# Reading a nanobody interface on a RusA family endonuclease, one replacement at a time

## The target, its site and the starting binder

The target is a RusA family crossover junction endodeoxyribonuclease from Streptococcus, and the sequence shown may be only one domain of it. Enzymes of this family cut the four-way DNA junctions that form during recombination.

Target sequence: MKLTLNIEPKPQSRPRLAVVRGRASAYEKNDMRLWRRQCALLVRNQWKGKKHDAALKVKATFYIKPTKQLLNTKYKRPMLEAETIPVATLPDTDNYIKSLFDSISDAGCVWTDDGRVSEIWAKKVYSLNPRIEVEIEELHE

The binder is a nanobody, a single antibody domain that meets its target mainly through three loops, CDR1, CDR2 and CDR3.

Starting nanobody sequence: QVQLQESGGGLVQAGGSLRLSCAASGNILSLYLVGWYRQAPGKEREFVAAIFSTGSTDYADSVKGRFTISRDNAKNTVYLQMNSLKPEDTAVYYCASFGLRYWGQGTQVTVSS

Here is the predicted structure of the unmutated complex.
């Protein structure tokens, strides 16, 4: 099943550290928490499949807004419009996967937990239409 | 180039009502999730309510049953009807869209006891 999440991709941020009752504790930054709620709502609204309890394959494409420099580079515009320019800079792709998977888990309708994901295919590309596209399907043994 | 503008804030007594509006330039509200968020002095910004292009809604537990989010696609506007207001609802209210990329400037809501 394929989802198109009309949200600007956000990489997992480092948690904040605090001292609570004399011990260090980690908590999520506010902007990350708000983003995850929005992403989870988009997943919940679009998901029409069953809740998976079997091994899964996930294919994710993160469509990243272009830099100012890329927007001003006229000869690259056709490739930008074709969404064929890979993002080869920070933030790392695994941080985008982490925030997406946490949001899918929070949605509560897709899988029993993300431990069911045995295969991940992911890429990040520049796009004039930032979004996340994700396909989720059961693996056959 | 998308601009969001909130309006409808003000001073109201506890138990009263206000209706906030979020107007957008462009067609962004018909395509994306639109949300209301609020920030009280000294506190972090928190989620209030959201509406999808399909009309589905979600609310923070603290406002369920008192606040209603709605949209008018012809006017490219999202509304937040706030009933049974409490002093704890005092905050600057922001609308946001497109995964929190676009924010309005905020409108002050003050609920007196």
């Amino acid at each position: 099943m394929k989802l198109t999440l009309n949200i600007e991709p956000k990489p997992q941020s480092r948690p904040r550290l605090a001292v609570v009752r004399g011990r260090a504790s980690a908590y999520e930054k506010n902007d990350m928490r708000l983003w995850r709620r929005q992403c989870a709502l988009l997943v919940r609204n679009q998901w029409k499949g069953k809740k998976h309890d079997a091994a899964l394959k996930v294919k994710a494409t993160f469509y990243i807004k272009p830099t100012k420099q890329l927007l001003n580079t006229k000869y690259k515009r056709p490739m930008l419009e074709a969404e064929t320019i890979p993002v080869a800079t920070l933030p790392d792709t695994d941080n985008y996967i982490k925030s997406l998977f946490d949001s899918i888990s929070d949605a509560g309708c897709v899988w029993t937990d993300d431990g069911r994901v045995s295969e991940i295919w992911a890429k990040k590309v520049y796009s004039l239409n930032p979004r996340i596209e994700v396909e989720i399907e059961e693996l056959h043994e | 180039q998308v601009q969001l503008q909130e309006s409808g804030g003000g001073l109201v007594q506890a138990g009263g009502s206000l209706r906030l509006s979020c107007a957008a330039s462009g067609n962004i509200l018909s395509l994306y999730l639109v949300g209301w968020y609020r920030q009280a002095p000294g506190k972090e910004r928190e989620f209030v309510a959201a509406i999808f292009s399909t009309g589905s809604t979600d609310y923070a537990d603290s406002v369920k049953g008192r606040f209603t989010i709605s949209r008018d696609n012809a006017k490219n506007t999202v509304y937040l009807q706030m009933n049974s207001l409490k002093p704890e609802d005092t905050a600057v209210y922001y609308c946001a869209s497109f995964g929190l990329r676009y924010w309005g400037q905020g409108t002050q809501v003050t609920v007196s006891s």

Residues in both chains are numbered sequentially from the first one shown, not by an antibody scheme.

The site is mostly helical. Target residues Leu34, Leu41 and Leu42 give it a greasy surface, edged by the polar or charged Asn30, Arg37, Gln38, Arg44 and Asn45. Loops carrying Asn6, Ile7, Glu8 and Pro130 lie alongside.

In the starting model, binder residues Leu33 and Leu100 packed on this surface with Phe52, while Asp58 formed a salt bridge with target Arg37. Framework residues Tyr37, Glu44, Arg45 and Phe47 also made contact.

Both the structures and the effects of each replacement were computed by a prediction model, not measured. Whether any of these designs really binds is unknown. Each step below was compared with the working design, meaning the best one so far.

## 1. L100I

Following L100I, predicted binding to the target was reduced, so the working design kept leucine. Leu100, in CDR3, packed on target Leu34 and Gln38, and its backbone hydrogen-bonded to Gln38. The model gave no reliable placement for Ile100. Since isoleucine is equally greasy and equal in size, the difference in shape may have mattered.

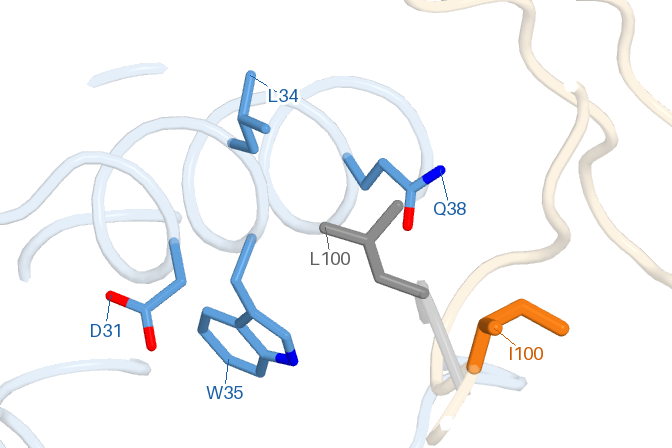
L100I beside target residues Asp31, Leu34, Trp35 and Gln38, with the old side chain in gray, the new one in orange and the target in blue; the variant is laid onto the earlier design's pose. Each close-up shows one of several predicted models, with close polar atoms joined by dashes; the description keeps to bonds found in a majority of the models.

## 2. Y32N and D58L

In the event of Y32N and D58L together, affinity for the target was predicted to decrease, and neither was kept. Tyr32, in CDR1, had packed on target Asn6; Asp58, in CDR2, had paired with Arg37 and packed on Leu41. The new contacts could not be modelled with confidence. Leucine cannot form a salt bridge, which may have contributed, but the pair was never separated.

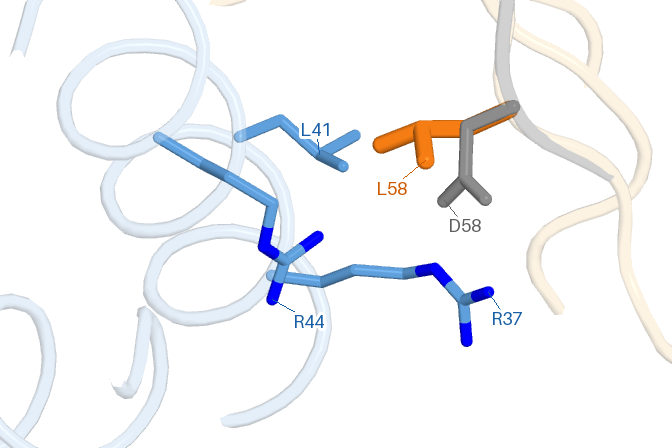
D58L near target residues Arg37, Leu41 and Arg44, with the variant laid onto the earlier design's pose.

## 3. L31R and G99T

The variant with L31R and G99T was compared with the working design, and its predicted binding was judged worse. Both replacements were dropped. Leu31, in CDR1, had no steady target contact, while Gly99, in CDR3, lightly touched Ile7, Glu8, Trp35 and Gln38. The variant's own contacts were uncertain, so they do not show which replacement did the harm.

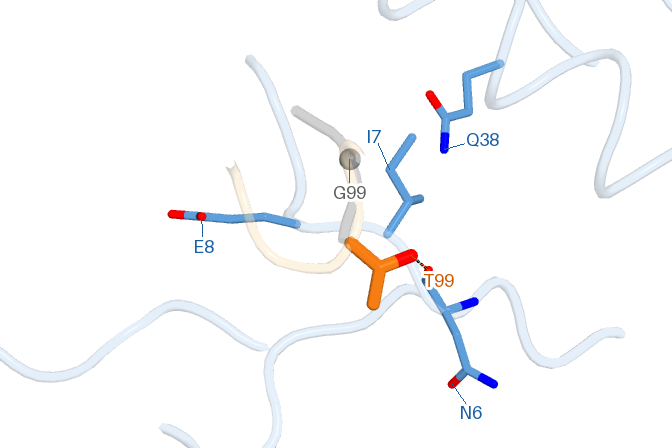
G99T with target residues Asn6, Ile7, Glu8 and Gln38.

## 4. L33W

Following L33W, predicted binding was reduced, and Leu33 stayed. This CDR1 residue packed on target Gln38. Where the tryptophan would settle was unclear from the model. Its side chain is much larger than leucine's, so it may have fitted poorly in the space available.

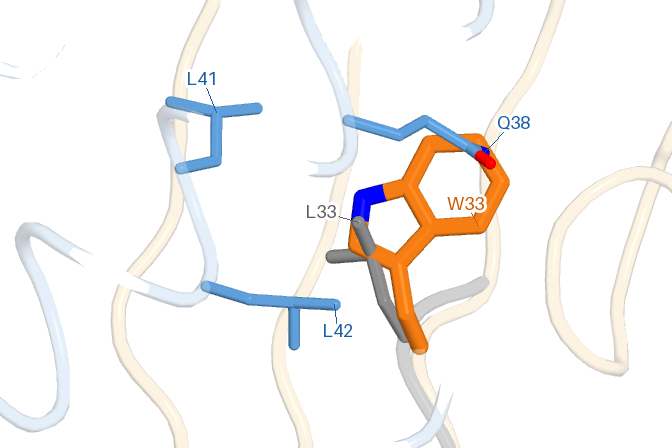
L33W near target residues Gln38, Leu41 and Leu42, with the variant laid onto the earlier design's pose.

## 5. G99F

In the event of G99F, affinity was predicted to fall sharply, so the working design was unchanged. Here position 99 was altered alone. Glycine has no side chain, and it sat close to target residues Ile7, Glu8, Trp35 and Gln38 with only slight contact. Phenylalanine puts a bulky ring there, and crowding is a plausible reason for the drop, although the predicted pose was too uncertain to confirm it.

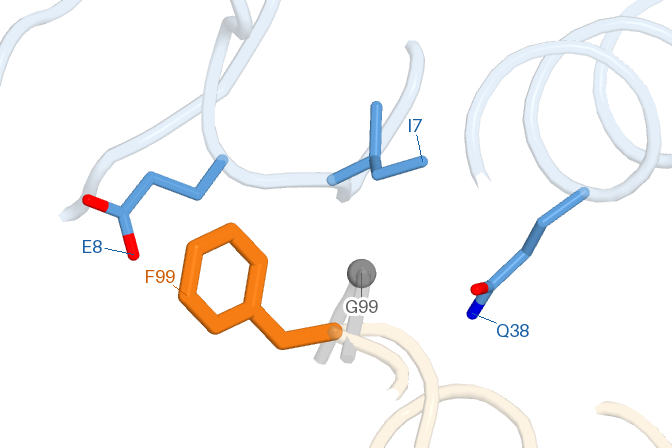
G99F with target residues Ile7, Glu8 and Gln38.

## 6. G99A and L100R

The variant carrying G99A and L100R was set against the working design, and its predicted binding was judged far worse. Neither replacement was carried forward. L100R exchanged a greasy side chain on target Leu34 for a charged one, a likely cost, while G99A added only a methyl group. Still, the two came together, and no trustworthy contacts were predicted for either.

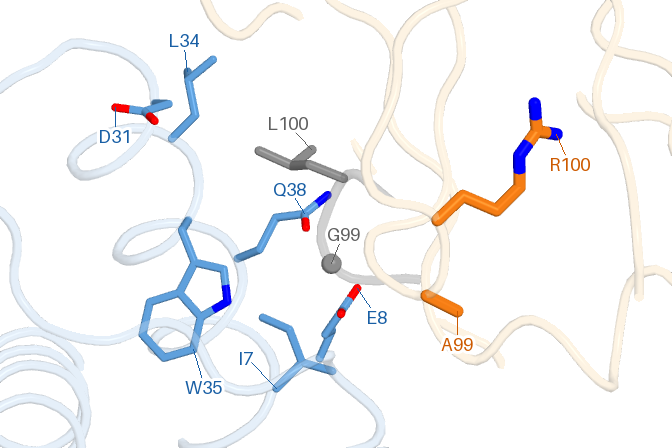
G99A and L100R around target residues Ile7, Glu8, Asp31, Leu34, Trp35 and Gln38, with the variant laid onto the earlier design's pose.

## 7. A50M

Following A50M, predicted binding was reduced, and alanine remained. Ala50, in CDR2, made only slight contact with target Leu41. Methionine is greasy too, and could in principle have covered more of that leucine, but the model did not settle on a pose. Its greater length may simply have been hard to accommodate.

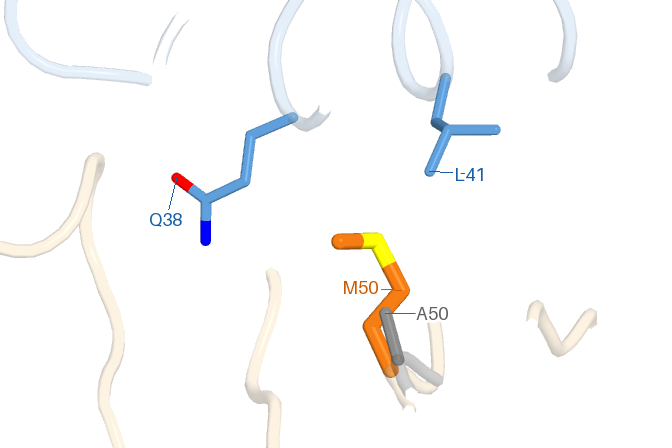
A50M with target residues Gln38 and Leu41.

## 8. D58T and R101Y

In the event of D58T and R101Y together, affinity was predicted to decrease by a large margin, so both original residues stayed. Asp58 had its salt bridge with target Arg37. Arg101, in CDR3, packed on Glu8 but also lay near the like-charged Lys65. Both replacements removed a charge, and losing attraction to the target may explain some of the fall. How much each contributed cannot be told.

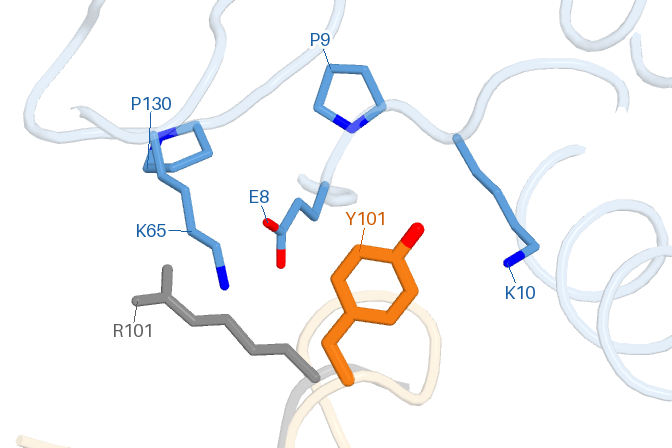
R101Y near target residues Glu8, Pro9, Lys10, Lys65 and Pro130.

## 9. L100S

The L100S variant was ranked against the working design, and its predicted binding was judged worse. Leu100 was retained. Serine is small and polar, so it probably offered target Leu34 much less greasy surface than leucine did. No dependable pose was available to show what Ser100 touched instead.

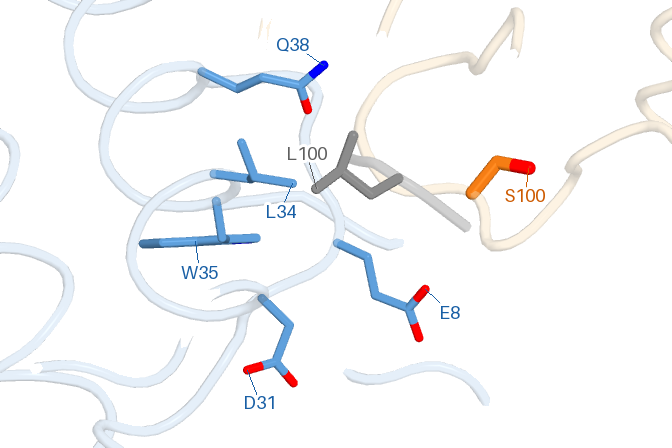
L100S near target residues Glu8, Asp31, Leu34, Trp35 and Gln38, with the variant laid onto the earlier design's pose.

## 10. L100T

Following L100T, predicted binding was greatly reduced, and the working design again kept Leu100. Threonine is smaller than leucine and carries a hydroxyl group, so a loss of greasy contact with target Leu34 is the likeliest reading. The contacts themselves were not predicted firmly enough to test it.

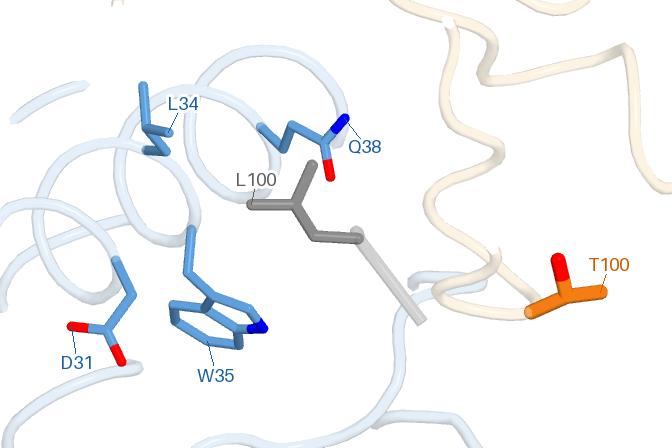
L100T with target residues Asp31, Leu34, Trp35 and Gln38, the variant laid onto the earlier design's pose.

## 11. L100V

In the event of L100V, affinity was predicted to drop steeply, and the replacement was discarded. Valine is greasy like leucine but one carbon shorter. Together with the result for isoleucine, this suggests that greasiness alone was not enough at position 100. The uncertain pose leaves the exact cause open.

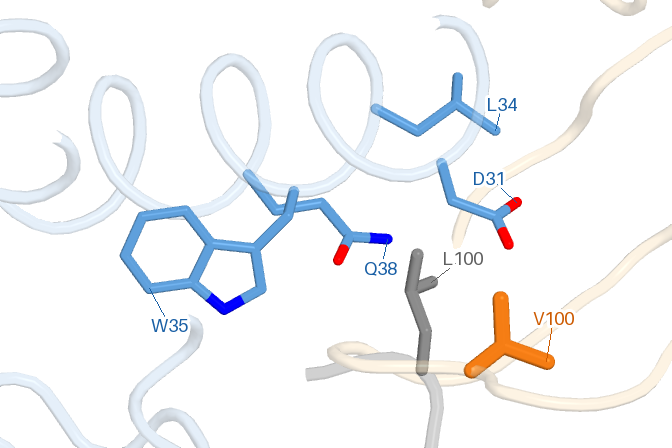
L100V with target residues Asp31, Leu34, Trp35 and Gln38.

## 12. L29R and F98M

The variant with L29R and F98M was measured against the working design by the same prediction, and its binding was judged better. Both replacements were carried forward. Leu29, in CDR1, had no steady contact, whereas Arg29 hydrogen-bonded to target Asn129. In CDR3, Phe98 had packed on Pro130, and Met98 touched Ile7, Glu8 and Pro130 only lightly. Tyr32 also gained packing on Leu42. The new hydrogen bond may have helped, but this step alone cannot divide the credit.

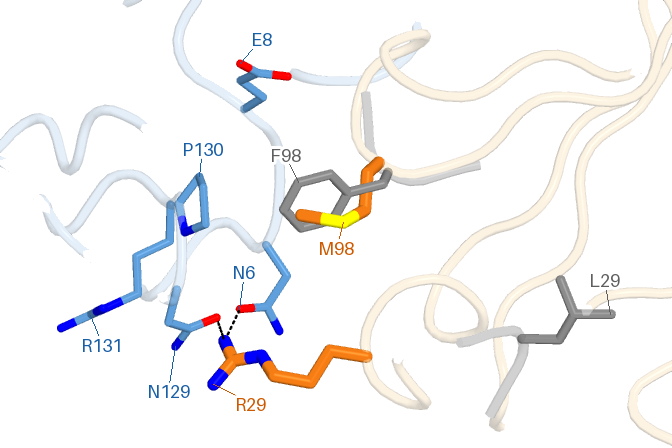
L29R and F98M near target residues Asn6, Glu8, Asn129, Pro130 and Arg131.

## 13. R29T

Following R29T, predicted binding was essentially unaltered, so the working design kept Arg29. The arginine's hydrogen bond to target Asn129 disappeared, and Thr29 made no steady contact in its place. That bond therefore seems to have contributed little to the prediction.

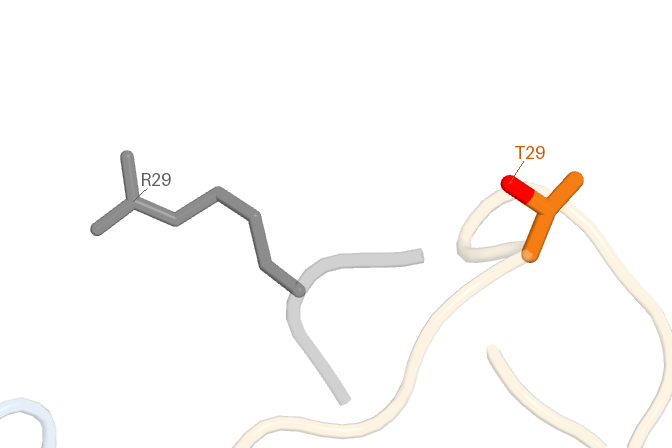
R29T, with the old binder laid onto the new pose; no target residue is close enough to be drawn.

## 14. F52I

In the event of F52I, affinity was predicted to increase by a large margin, and Ile52 joined the working design. This CDR2 residue packed on target Leu41, Leu42 and Asn45 both before and after. Around it, Thr54 and Ser56 gained hydrogen bonds to Asn45, and the backbone of Tyr59 gained one to Arg37, while Arg45 lost its packing on Leu34. The smaller isoleucine may have let CDR2 sit more favorably.

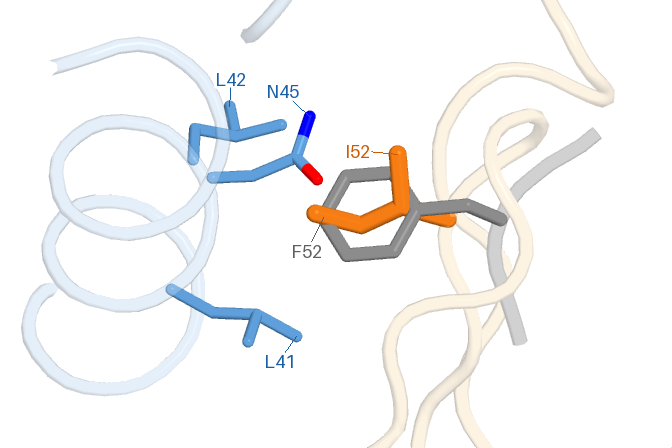
F52I with target residues Leu41, Leu42 and Asn45.

## 15. I52A

The I52A variant was compared with the working design, and its predicted binding was judged worse. Ile52 stayed. Ala52 kept only a faint contact with target Asn45, losing the packing on Leu41 and Leu42. Leu33 gained packing on Leu41 and Thr54 on Asn45, but Tyr32 lost Leu42 and Met98 lost Pro130. Alanine was probably too small to cover the two leucines.

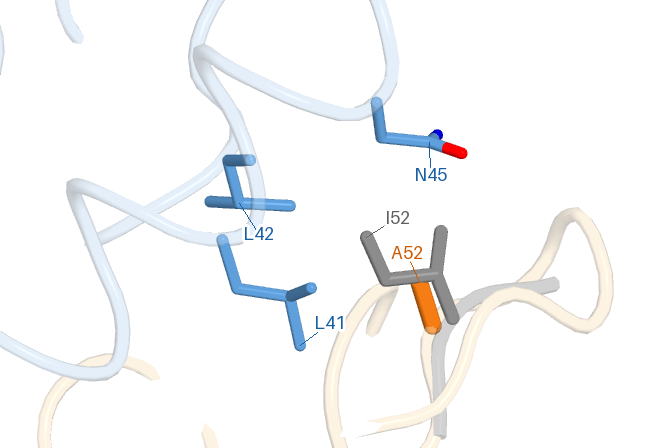
I52A with target residues Leu41, Leu42 and Asn45.

## 16. M98N

Following M98N, predicted binding was enhanced, and Asn98 was carried forward. Met98 had packed on target Pro130; the side chain of Asn98 instead hydrogen-bonded to the backbone of Asn6. The backbone of Ser97 also gained a hydrogen bond to Gln38, while Arg101 no longer packed on Glu8. A polar side chain able to hydrogen-bond may suit this loop better than a greasy one.

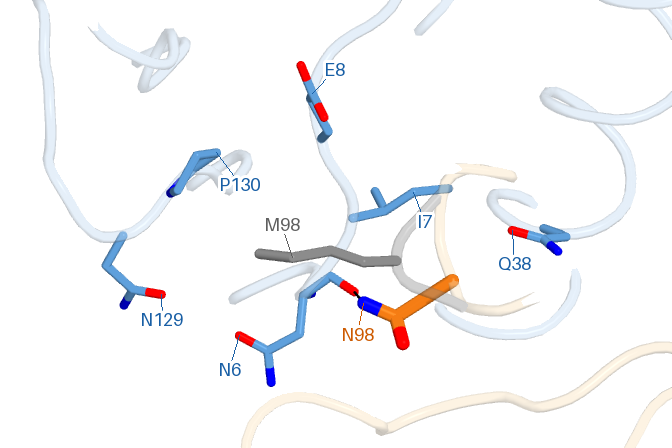
M98N near target residues Asn6, Ile7, Glu8, Gln38, Asn129 and Pro130.

## 17. L100M

In the event of L100M, affinity was predicted to decrease greatly, so Leu100 remained. Leucine packed on target Leu34, Trp35 and Gln38; Met100 kept the first two but lost Gln38. The hydrogen bonds from Ser97 to Gln38 and from Asn98 to Asn6 vanished as well. Methionine is greasy but longer and more flexible, which may have disturbed the neighboring contacts.

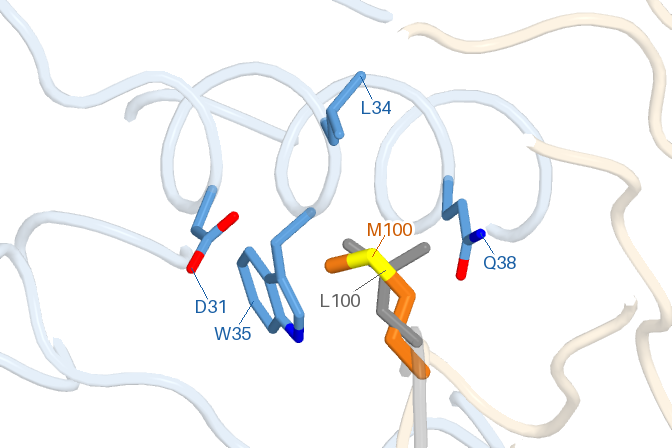
L100M with target residues Asp31, Leu34, Trp35 and Gln38.

## The final design

The best design overall was the one from step 16, which differs from the start by L29R, F52I and F98N. It was predicted to bind far better than the starting nanobody, and its interface was modelled with confidence, though that is not proof of binding.

Final nanobody sequence: QVQLQESGGGLVQAGGSLRLSCAASGNIRSLYLVGWYRQAPGKEREFVAAIISTGSTDYADSVKGRFTISRDNAKNTVYLQMNSLKPEDTAVYYCASNGLRYWGQGTQVTVSS

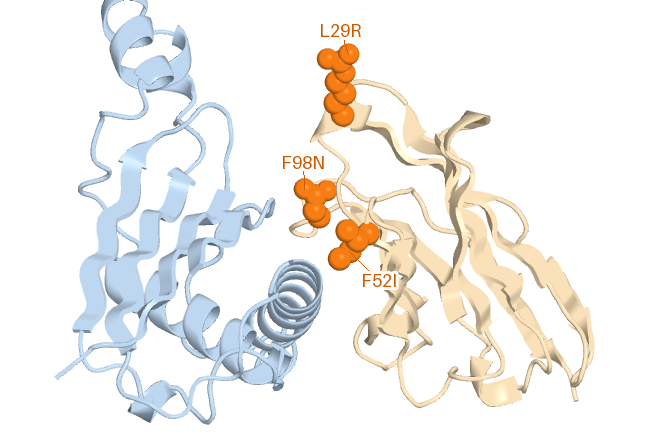
The whole final complex, with the target in pale blue, the binder in pale orange, and the side chains that differ from the start as orange spheres.

## What this target wants from a binder

The predictions favor leucine at position 100, against target Leu34, Trp35 and Gln38. Isoleucine, valine, serine, threonine and methionine all ranked lower there, as did arginine alongside G99A. Greasiness helps, but shape seems to matter too.

At position 52, over Leu41, Leu42 and Asn45, they favor a mid-sized greasy side chain: isoleucine ranked above both phenylalanine and alanine. At position 98, asparagine, reaching the backbone of Asn6, ranked above methionine; phenylalanine was replaced only together with L29R.

Asp58 is worth keeping for its predicted salt bridges with Arg37 and Arg44, and Arg101 for its pairing with Glu8. Both lessons are tentative, because these residues were changed only in pairs. Position 29 looks tolerant, with arginine and threonine nearly equal.

Bulk is best avoided where the binder runs close to the target: phenylalanine at 99, tryptophan at 33 and methionine at 50 all ranked lower. Framework residues Tyr37, Glu44, Arg45 and Phe47 also touch the helices, but none was varied, so their importance remains untested.